Designing a minibinder against a phage head-tail adaptor

An exposed stretch of beta strands poses an awkward chemical problem. Nonpolar side chains lie among charged ones, and any backbone group that a binder covers must give up its hydrogen bonds to water. The binder has to bury the greasy parts while leaving the polar parts with suitable partners. Here the strands and their neighboring loops belong to a phage head-tail adaptor from Bacillaceae, and the binder is a helical protein of 76 residues.

Target sequence: MRLTKTVYLLGEGEEVLVGWNDFGEPIYETISTKIPIQCEIEPYSSKLAENRYGIIVDVQYRLFTKPDERLKLGEKIEYKDKNYTITGVMDFDRHYEVLIKKDDA

Starting binder sequence: SRLEGEIIAELLRRFAADPEMPKKSPADRFQIMVEAALEELKRRGAEGSEAELWKRARKTAVALRADWLGVMKARQ

Backbone model:
């Protein structure tokens, strides 16, 4: 399966060293990383999801990914600087099909 | 390990020479470092799941960033 696009799974925050103050003391900040997920991505719809998978969910895109246990319902995805929430995860042996809805903001 | 040490040395040279790195936010810098470390692990044939490689890359990037911050401070 060729995966030519990247989306980002939004990770948890972690305290990391970011520098030192004028007194030589370390400065820490909470920083979240974005986990790159290789995929193919296409427009999708709630109607297509119902027909294909038998589920009723809000959907604007479908992803095709390698199996990845980090991809779970409710997790946040960033694509082209916009935020999405995973509303479906279908496990098909050698790949996942992942449904995402655009977040209101 | 020897692999992570080689990656840190390589990326430190690259990022210490990059005039854009000091201009980025701490979060953007760290993200760049983690992704670069992940790419280097993969290019050098590191084995593991995507999740395992991400964890290794992140740990590597923590060390890399500490070294980078030290180099930047020494240049002040």
């Amino acid at each position: 399966m060729r995966l030519t696009k990247t989306v980002y799974l939004l990770g948890e925050g972690e305290e990391v060293l970011v520098g030192w103050n004028d007194f030589g003391e370390p400065i820490y900040e909470t920083i979240s990383t974005k986990i790159p997920i290789q995929c193919e991505i296409e427009p999708y719809s709630s109607k297509l999801a119902e027909n294909r998978y038998g589920i009723i969910v809000d959907v604007q895109y479908r992803l095709f990914t390698k199996p990845d246990e980090r991809l779970k319902l409710g997790e946040k995805i960033e694509y082209k600087d916009k935020n999405y929430t995973i509303t479906g995860v279908m496990d098909f042996d050698r790949h996942y099909e992942v449904l995402i809805k655009k977040d209101d903001a | 390990s020897r692999l992570e040490g080689e990656i840190i040395a390589e990326l430190l040279r690259r990022f210490a020479a990059d005039p854009e790195m000091p201009k980025k936010s701490p979060a953007d810098r760290f993200q760049i470092m983690v992704e670069a470390a992940l790419e280097e692990l993969k290019r050098r044939g590191a084995e593991g799941s995507e999740a395992e490689l991400w964890k290794r890359a992140r740990k590597t990037a923590v060390a890399l960033r500490a070294d980078w911050l030290g180099v930047m401070k020494a240049r002040q």

Nothing here is measured by experiment: all structures and effects on binding are computed predictions. Each trial edits the template, meaning the best binder so far, and is compared with it.

1. What is the effect of isoleucine in place of Trp54, in the binder's third helix? Result: The edit is predicted to be strongly deleterious. In the template, the tryptophan lies against target Lys34, Ile35 and Pro36. With isoleucine, no reliable bound arrangement emerges, so there are no new contacts to inspect. A small branched side chain probably cannot cover this run of strand as the broad indole ring does. Trp54 stays.

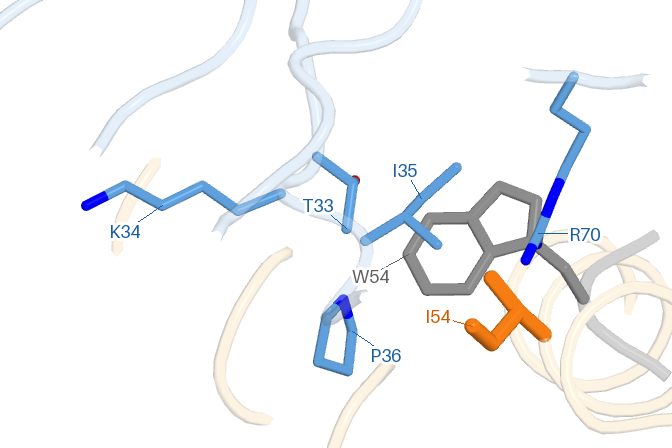
Isoleucine in place of binder Trp54, with the old side chain gray, the new one orange, and target Thr33, Lys34, Ile35, Pro36 and Arg70 blue. These views use one predicted model apiece and draw its polar contacts as dashes; some don't hold up in repeat predictions, and the text doesn't count them.

2. What happens when isoleucine in place of Trp54 is joined by histidine in place of Arg58, one helical turn along? Result: The pair is predicted to be strongly deleterious and is dropped. The template's Arg58 rests against target Glu14 and forms a salt bridge with it, while the variant cannot be placed with confidence. Histidine is shorter and mostly uncharged, so it seems a poor partner for glutamate. Its own cost is unknown, however, because the isoleucine alone already does great harm.

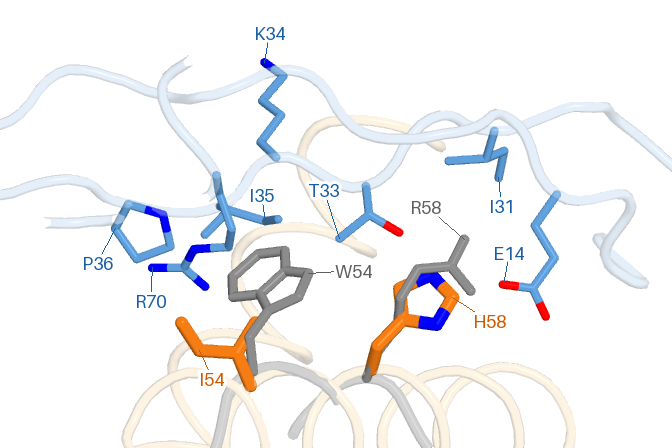
Isoleucine and histidine in place of binder Trp54 and Arg58, with target residues including Glu14, Lys34, Ile35 and Pro36.

3. How does the binder fare with aspartate in place of Ala51, in the third helix? Result: This edit is predicted to be deleterious, and the alanine remains. Ala51 sits against target Arg70, and the variant's position on the target is uncertain. An acid beside an arginine suggests a salt bridge, but opposite charges also need suitable geometry. This spot may accommodate a methyl group more easily than a carboxylate that must shed water.

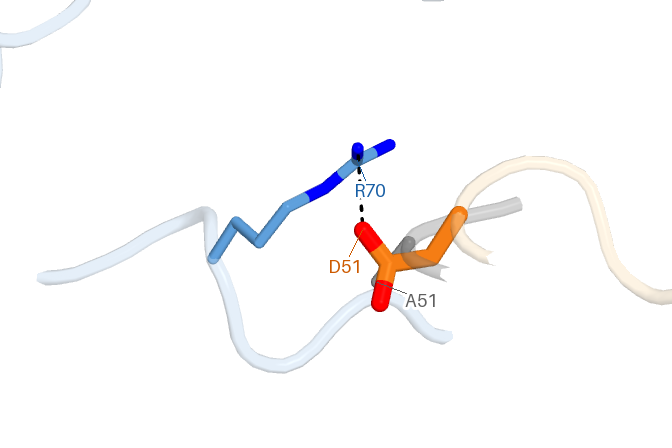
Aspartate in place of binder Ala51, beside target Arg70.

4. What follows from glycine in place of Glu35, in the second helix? Result: A strongly deleterious effect is predicted, so the template is unchanged. Glu35 only grazes target Tyr8, yet the glycine variant has no dependable binding mode. So faint a contact hardly explains the loss. Glycine makes a backbone more flexible, and it may unsettle the helix that presents the binder's Phe30 and Gln31 to the target.

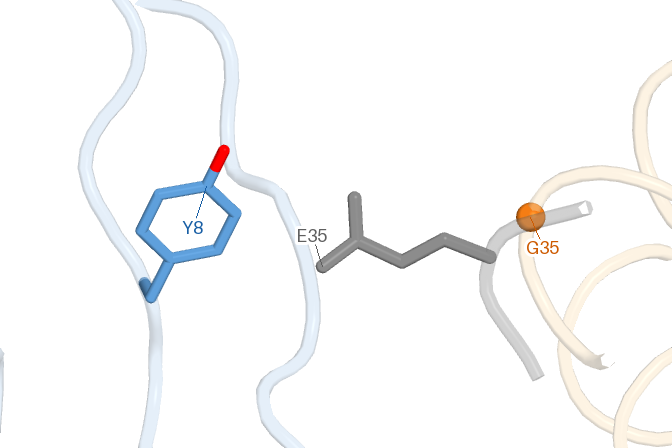
Glycine in place of binder Glu35, near target Tyr8.

5. What does glutamate in place of Lys73 do, near the end of the third helix? Result: The charge reversal is predicted to be neutral and is not adopted. Lysine lies against target Trp20, whereas glutamate only brushes it. Elsewhere, binder Gln31 gains contact with target Thr33, and binder Leu69 loses contact with target Gly19. These shifts may offset each other, and a positive charge appears unnecessary here.

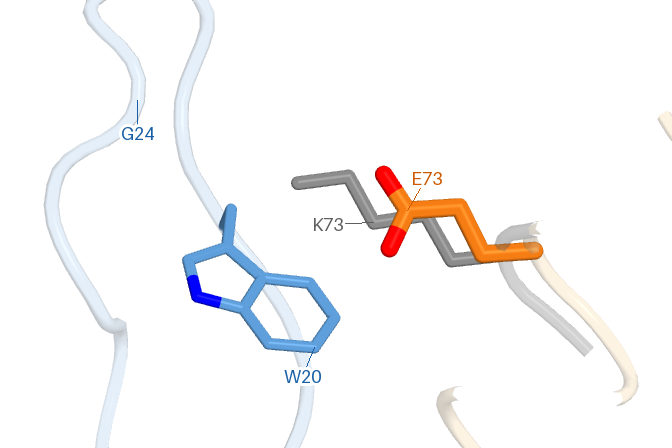
Glutamate in place of binder Lys73, with target Trp20 and Gly24.

6. What comes of arginine in place of Lys42, in the second helix? Result: The edit is predicted to be beneficial, and Arg42 enters the template. The lysine has no consistent target contact, and the arginine just reaches target Gln38. The larger changes lie elsewhere: binder Glu35 gains a hydrogen bond to target Tyr8, and binder Glu50 settles against target Lys66 in a salt bridge. Meanwhile binder Arg58 loses its packing against target Glu14, as does binder Leu69 against target Leu17 and Gly19. The benefit may therefore come from a shift in how the whole binder sits.

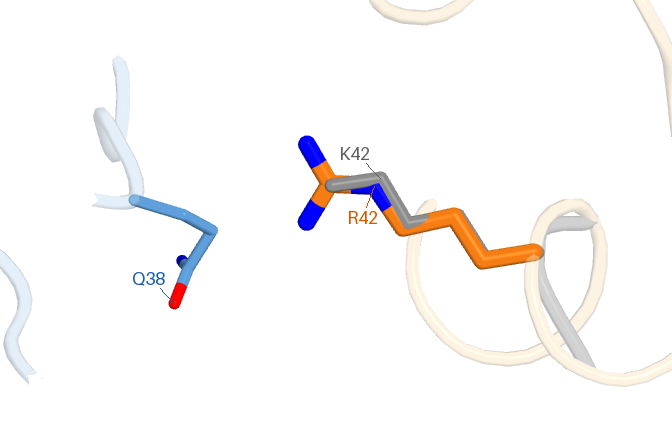
Arginine in place of binder Lys42, near target Gln38, with the old binder overlaid on the new pose.

7. How does this template respond to leucine in place of Glu35? Result: Leucine is predicted to be deleterious here and is set aside. It preserves the glutamate's contact with target Pro36 but cannot hydrogen-bond to target Tyr8, and the pairing of binder Glu50 with target Lys66 also disappears. Target Glu14 gains packing from binder Phe30 and Arg58 and a salt bridge from binder Lys59. Those gains apparently do not repay the lost polar interactions.

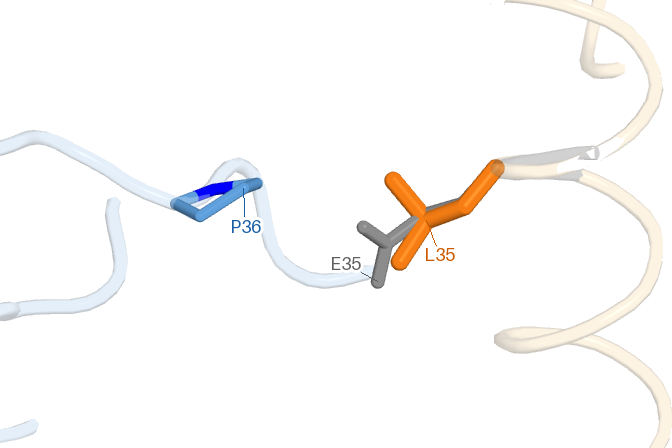
Leucine in place of binder Glu35, beside target Pro36, with the old binder overlaid on the new pose.

8. What happens with isoleucine in place of Gln31, in the second helix? Result: The prediction is strongly deleterious, and Gln31 is retained. The glutamine lies along target Thr33 and Lys34 and hydrogen-bonds to the backbone of Lys34. The variant finds no convincing position. An isoleucine side chain cannot make that bond, which suggests that the amide helps fix the binder's alignment on the strand.

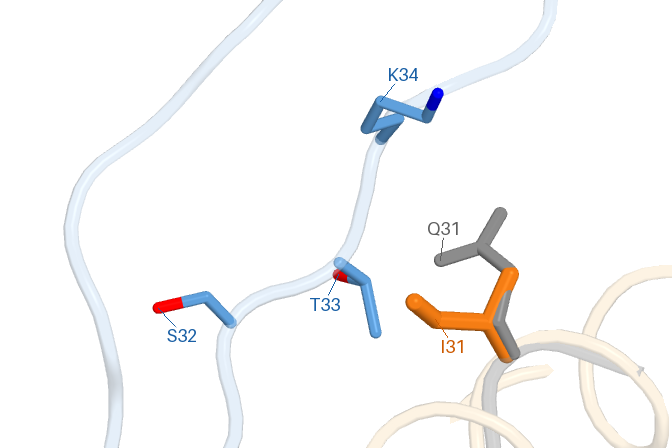
Isoleucine in place of binder Gln31, overlaid on the template's pose, with target Ser32, Thr33 and Lys34.

9. What is the joint effect of tyrosine in place of Glu50 and isoleucine in place of Trp54, both in the third helix? Result: Together they are predicted to be strongly deleterious, and neither is kept. In the template, Glu50 forms a salt bridge with target Lys66, and Trp54 spans target Thr33 through Pro36. The variant lacks both the charge and the indole, and its complex is unreliable. Losing the tryptophan could account for this alone, so the tyrosine cannot be judged separately.

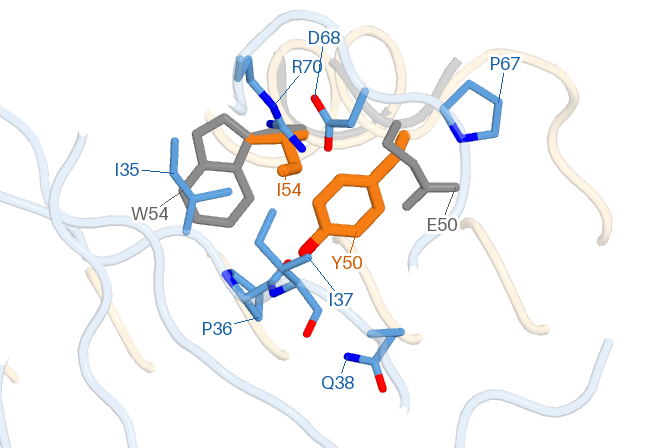
Tyrosine and isoleucine in place of binder Glu50 and Trp54, overlaid on the template's pose, with target residues including Ile35, Pro36, Asp68 and Arg70.

10. How does phenylalanine in place of Arg42 affect the design? Result: It is predicted to be strongly deleterious, leaving arginine in the template. Arg42 only skims target Gln38, and no trustworthy complex emerges with phenylalanine, so direct contacts do not explain the size of the effect. Since lysine and arginine both support a modelled complex, this position may prefer a flexible, positively charged side chain to a nonpolar ring.

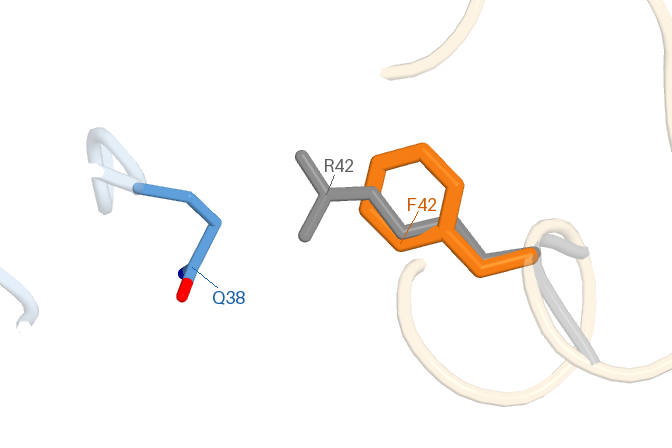
Phenylalanine in place of binder Arg42, overlaid on the template's pose, near target Gln38.

11. What does leucine in place of Trp54 do? Result: The edit is predicted to be strongly deleterious and is discarded. The tryptophan covers target Thr33, Lys34, Ile35 and Pro36, whereas the leucine variant has no clear placement. Leucine is nonpolar and suits helices better than isoleucine, yet both fare badly. The likely requirement is the size and flat shape of the indole.

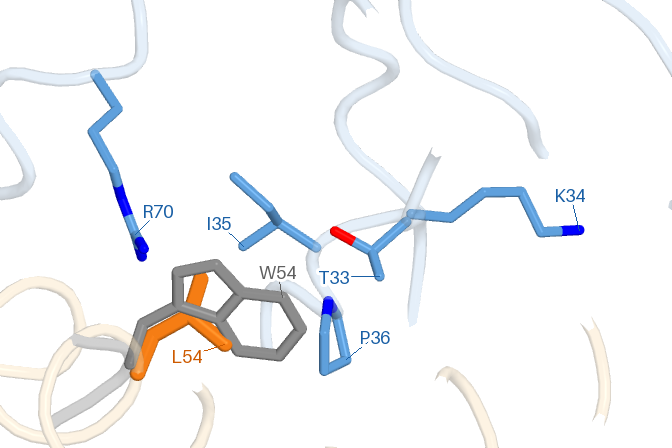
Leucine in place of binder Trp54, overlaid on the template's pose, with target Thr33 through Pro36 and Arg70.

12. What follows from serine in place of Glu35? Result: Serine is predicted to be strongly deleterious, and the template stands. The glutamate reaches target Tyr8 with a hydrogen bond and leans on target Pro36, while the variant's binding mode is unresolved. Serine is probably too short for either role. Like glycine, it also favors helices less than glutamate or leucine, which may be why the small residues cost the most here.

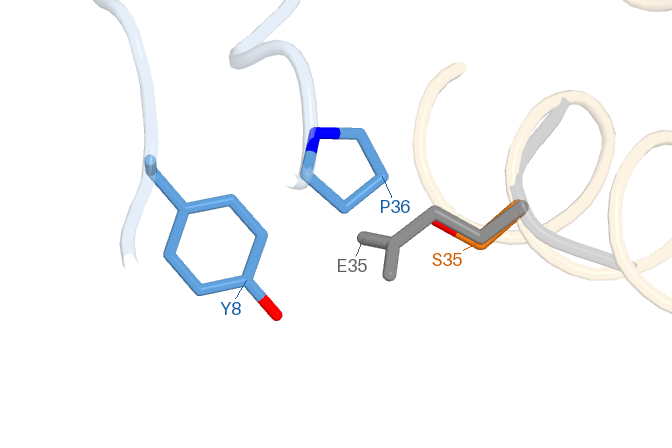
Serine in place of binder Glu35, overlaid on the template's pose, with target Tyr8 and Pro36.

13. How does the binder fare with asparagine in place of Arg65, in the third helix? Result: A strongly beneficial effect is predicted, and Asn65 joins Arg42 in the template. Before the edit, the arginine only grazes target Val18. Asparagine hydrogen-bonds to the backbone of target Leu17, as the arginine does in the starting design. Binder Phe30 gains contact with target Glu14, binder Val34 meets target Thr33, and binder Arg58 forms a salt bridge with target Glu12. In exchange, binder Glu35 leaves target Tyr8 and Pro36, and binder Glu50 no longer presses against target Lys66. A short amide plausibly holds the strand's backbone with less loss of freedom than a long arginine.

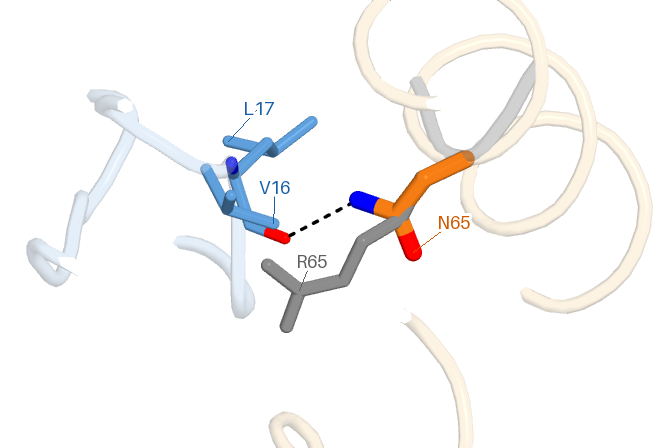
Asparagine in place of binder Arg65, beside target Val16 and Leu17, with the old binder overlaid on the new pose.

14. What comes of tyrosine in place of Leu69, a turn farther along that helix? Result: The exchange is predicted to be neutral, so leucine stays. Leu69 already touches target Leu17, Val18 and Trp20. Tyrosine keeps these contacts, adds target Gly19 and hydrogen-bonds to the backbone of target Val18. Added contacts need not improve predicted binding, perhaps because the new hydrogen bond merely replaces one made with water.

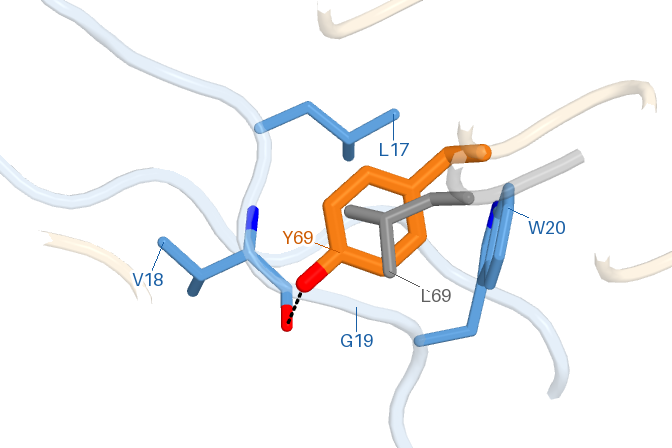
Tyrosine in place of binder Leu69, with target Leu17, Val18, Gly19 and Trp20.

15. What is the effect of leucine in place of Ala66, also in the third helix? Result: The prediction is neutral, and the template keeps alanine. Both side chains make only glancing contact with target Leu17. The position seems to lie at the rim of the interface, where extra bulk is tolerated but finds little to cover.

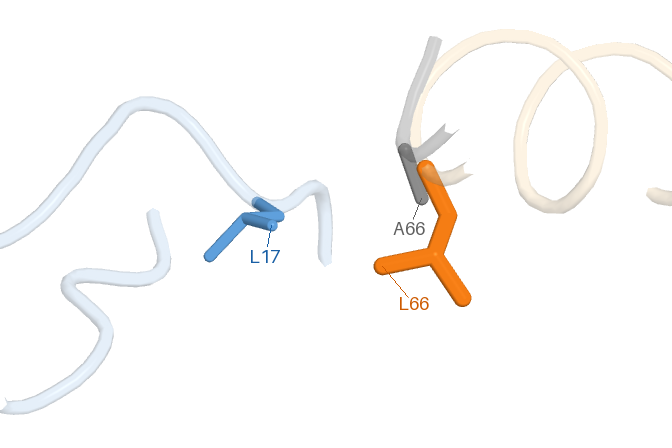
Leucine in place of binder Ala66, near target Leu17.

16. What happens with leucine in place of Glu35 together with glutamate in place of Lys55, in the second and third helices? Result: The pair is predicted to be beneficial, and both edits enter the template. By now Glu35 only brushes target Lys34, whereas leucine rests on target Pro36. Neither residue at binder position 55 has a lasting target contact. Binder Trp54 gains contact with target Thr33 and Lys34, while binder Val34 leaves Thr33, and binder Arg58 loses its salt bridge to target Glu12 and its packing against target Glu14. Unlike in trial 7, leucine displaces no hydrogen bond to target Tyr8, which may explain the different outcome. The charge reversal could also contribute, so neither edit earns the credit alone.

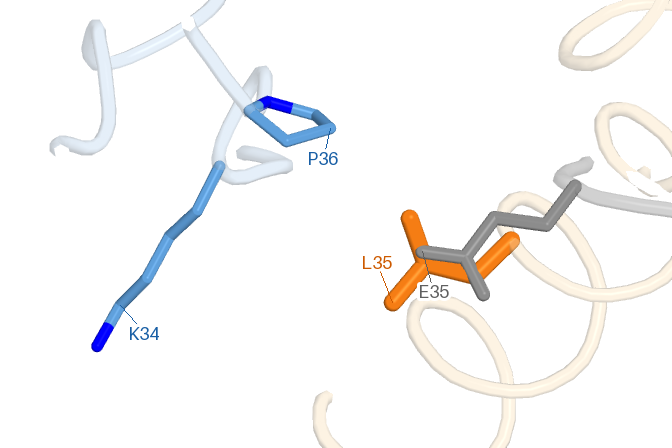
Leucine in place of binder Glu35, with target Lys34 and Pro36.

17. How does the template respond to tyrosine in place of Phe30, in the second helix? Result: The added hydroxyl is predicted to be deleterious, and phenylalanine remains. Both rings contact target Glu14, Val16, Ile31 and Thr33, so their own contacts do not explain the difference. Elsewhere, the gains of binder Leu35 and Trp54 from trial 16 vanish, while binder Val34 and Arg58 recover their earlier contacts. Making room for the hydroxyl may nudge the binder into a less favorable position.

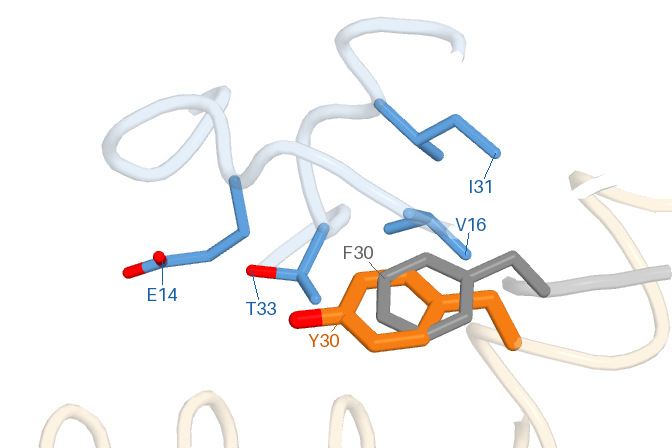
Tyrosine in place of binder Phe30, among target Glu14, Val16, Ile31 and Thr33.

18. What do valine in place of Ala16 and serine in place of Ala17 do, in the binder's first helix? Result: These edits are predicted to be neutral together and are not carried forward. Neither position engages the target consistently, before or after. The binder appears to tolerate this modest change away from the interface.

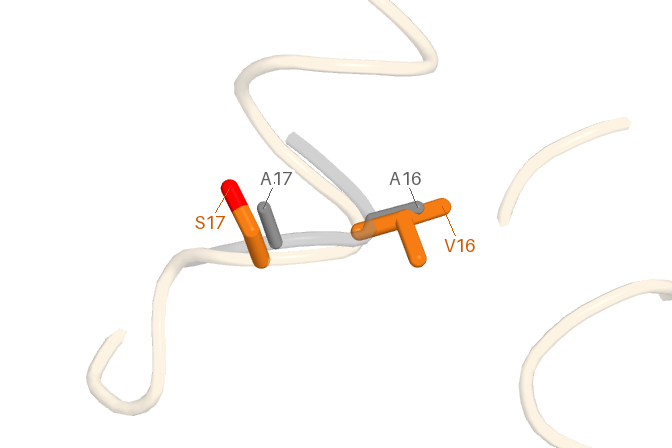
Valine and serine in place of binder Ala16 and Ala17, with no target residue near enough to be drawn.

The best design overall is the template from trial 16, which differs from the start by Leu35, Arg42, Glu55 and Asn65. It is predicted to be a large improvement on the starting binder, and its interface is modelled with confidence.

Final binder sequence: SRLEGEIIAELLRRFAADPEMPKKSPADRFQIMVLAALEELRRRGAEGSEAELWERARKTAVALNADWLGVMKARQ

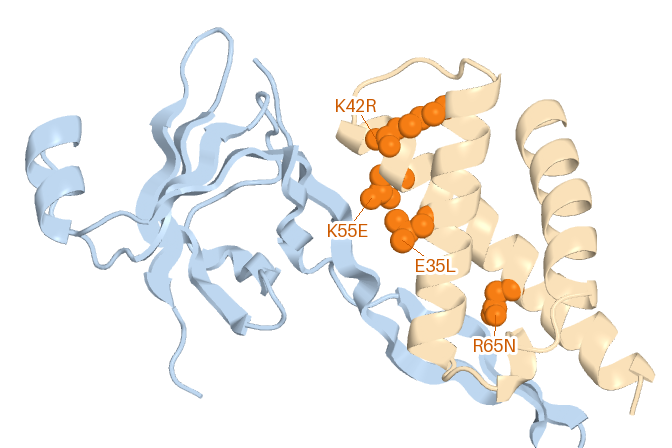
The whole final complex, with the target pale blue, the binder pale orange and the side chains that differ from the start as orange spheres.

For this target, the predictions favor a binder that lays aromatic rings across the strands and offers amides to their backbone. The rings are binder Trp54, over target Thr33 through Pro36, and binder Phe30, among target Glu14, Val16, Ile31 and Thr33. The amides are binder Gln31 and Asn65, which bond to the backbone of target Lys34 and Leu17, respectively.

Around these, the predictions favor a small alanine at binder position 51 against target Arg70, and arginine at binder position 42. Binder position 35 does best with a sizable, helix-friendly residue: glutamate when it bonds to target Tyr8, or leucine against target Pro36 when accompanied by binder Glu55 and Asn65. Binder Arg58 supplies a salt bridge to target Glu14, though its value is never tested alone. The region near target Trp20 is more permissive, accepting leucine or tyrosine at binder position 69 and lysine or glutamate at 73. In the binder, the predictions argue against isoleucine or leucine at 54, isoleucine at 31, glycine or serine at 35 and phenylalanine at 42, and less severely against aspartate at 51 and tyrosine at 30.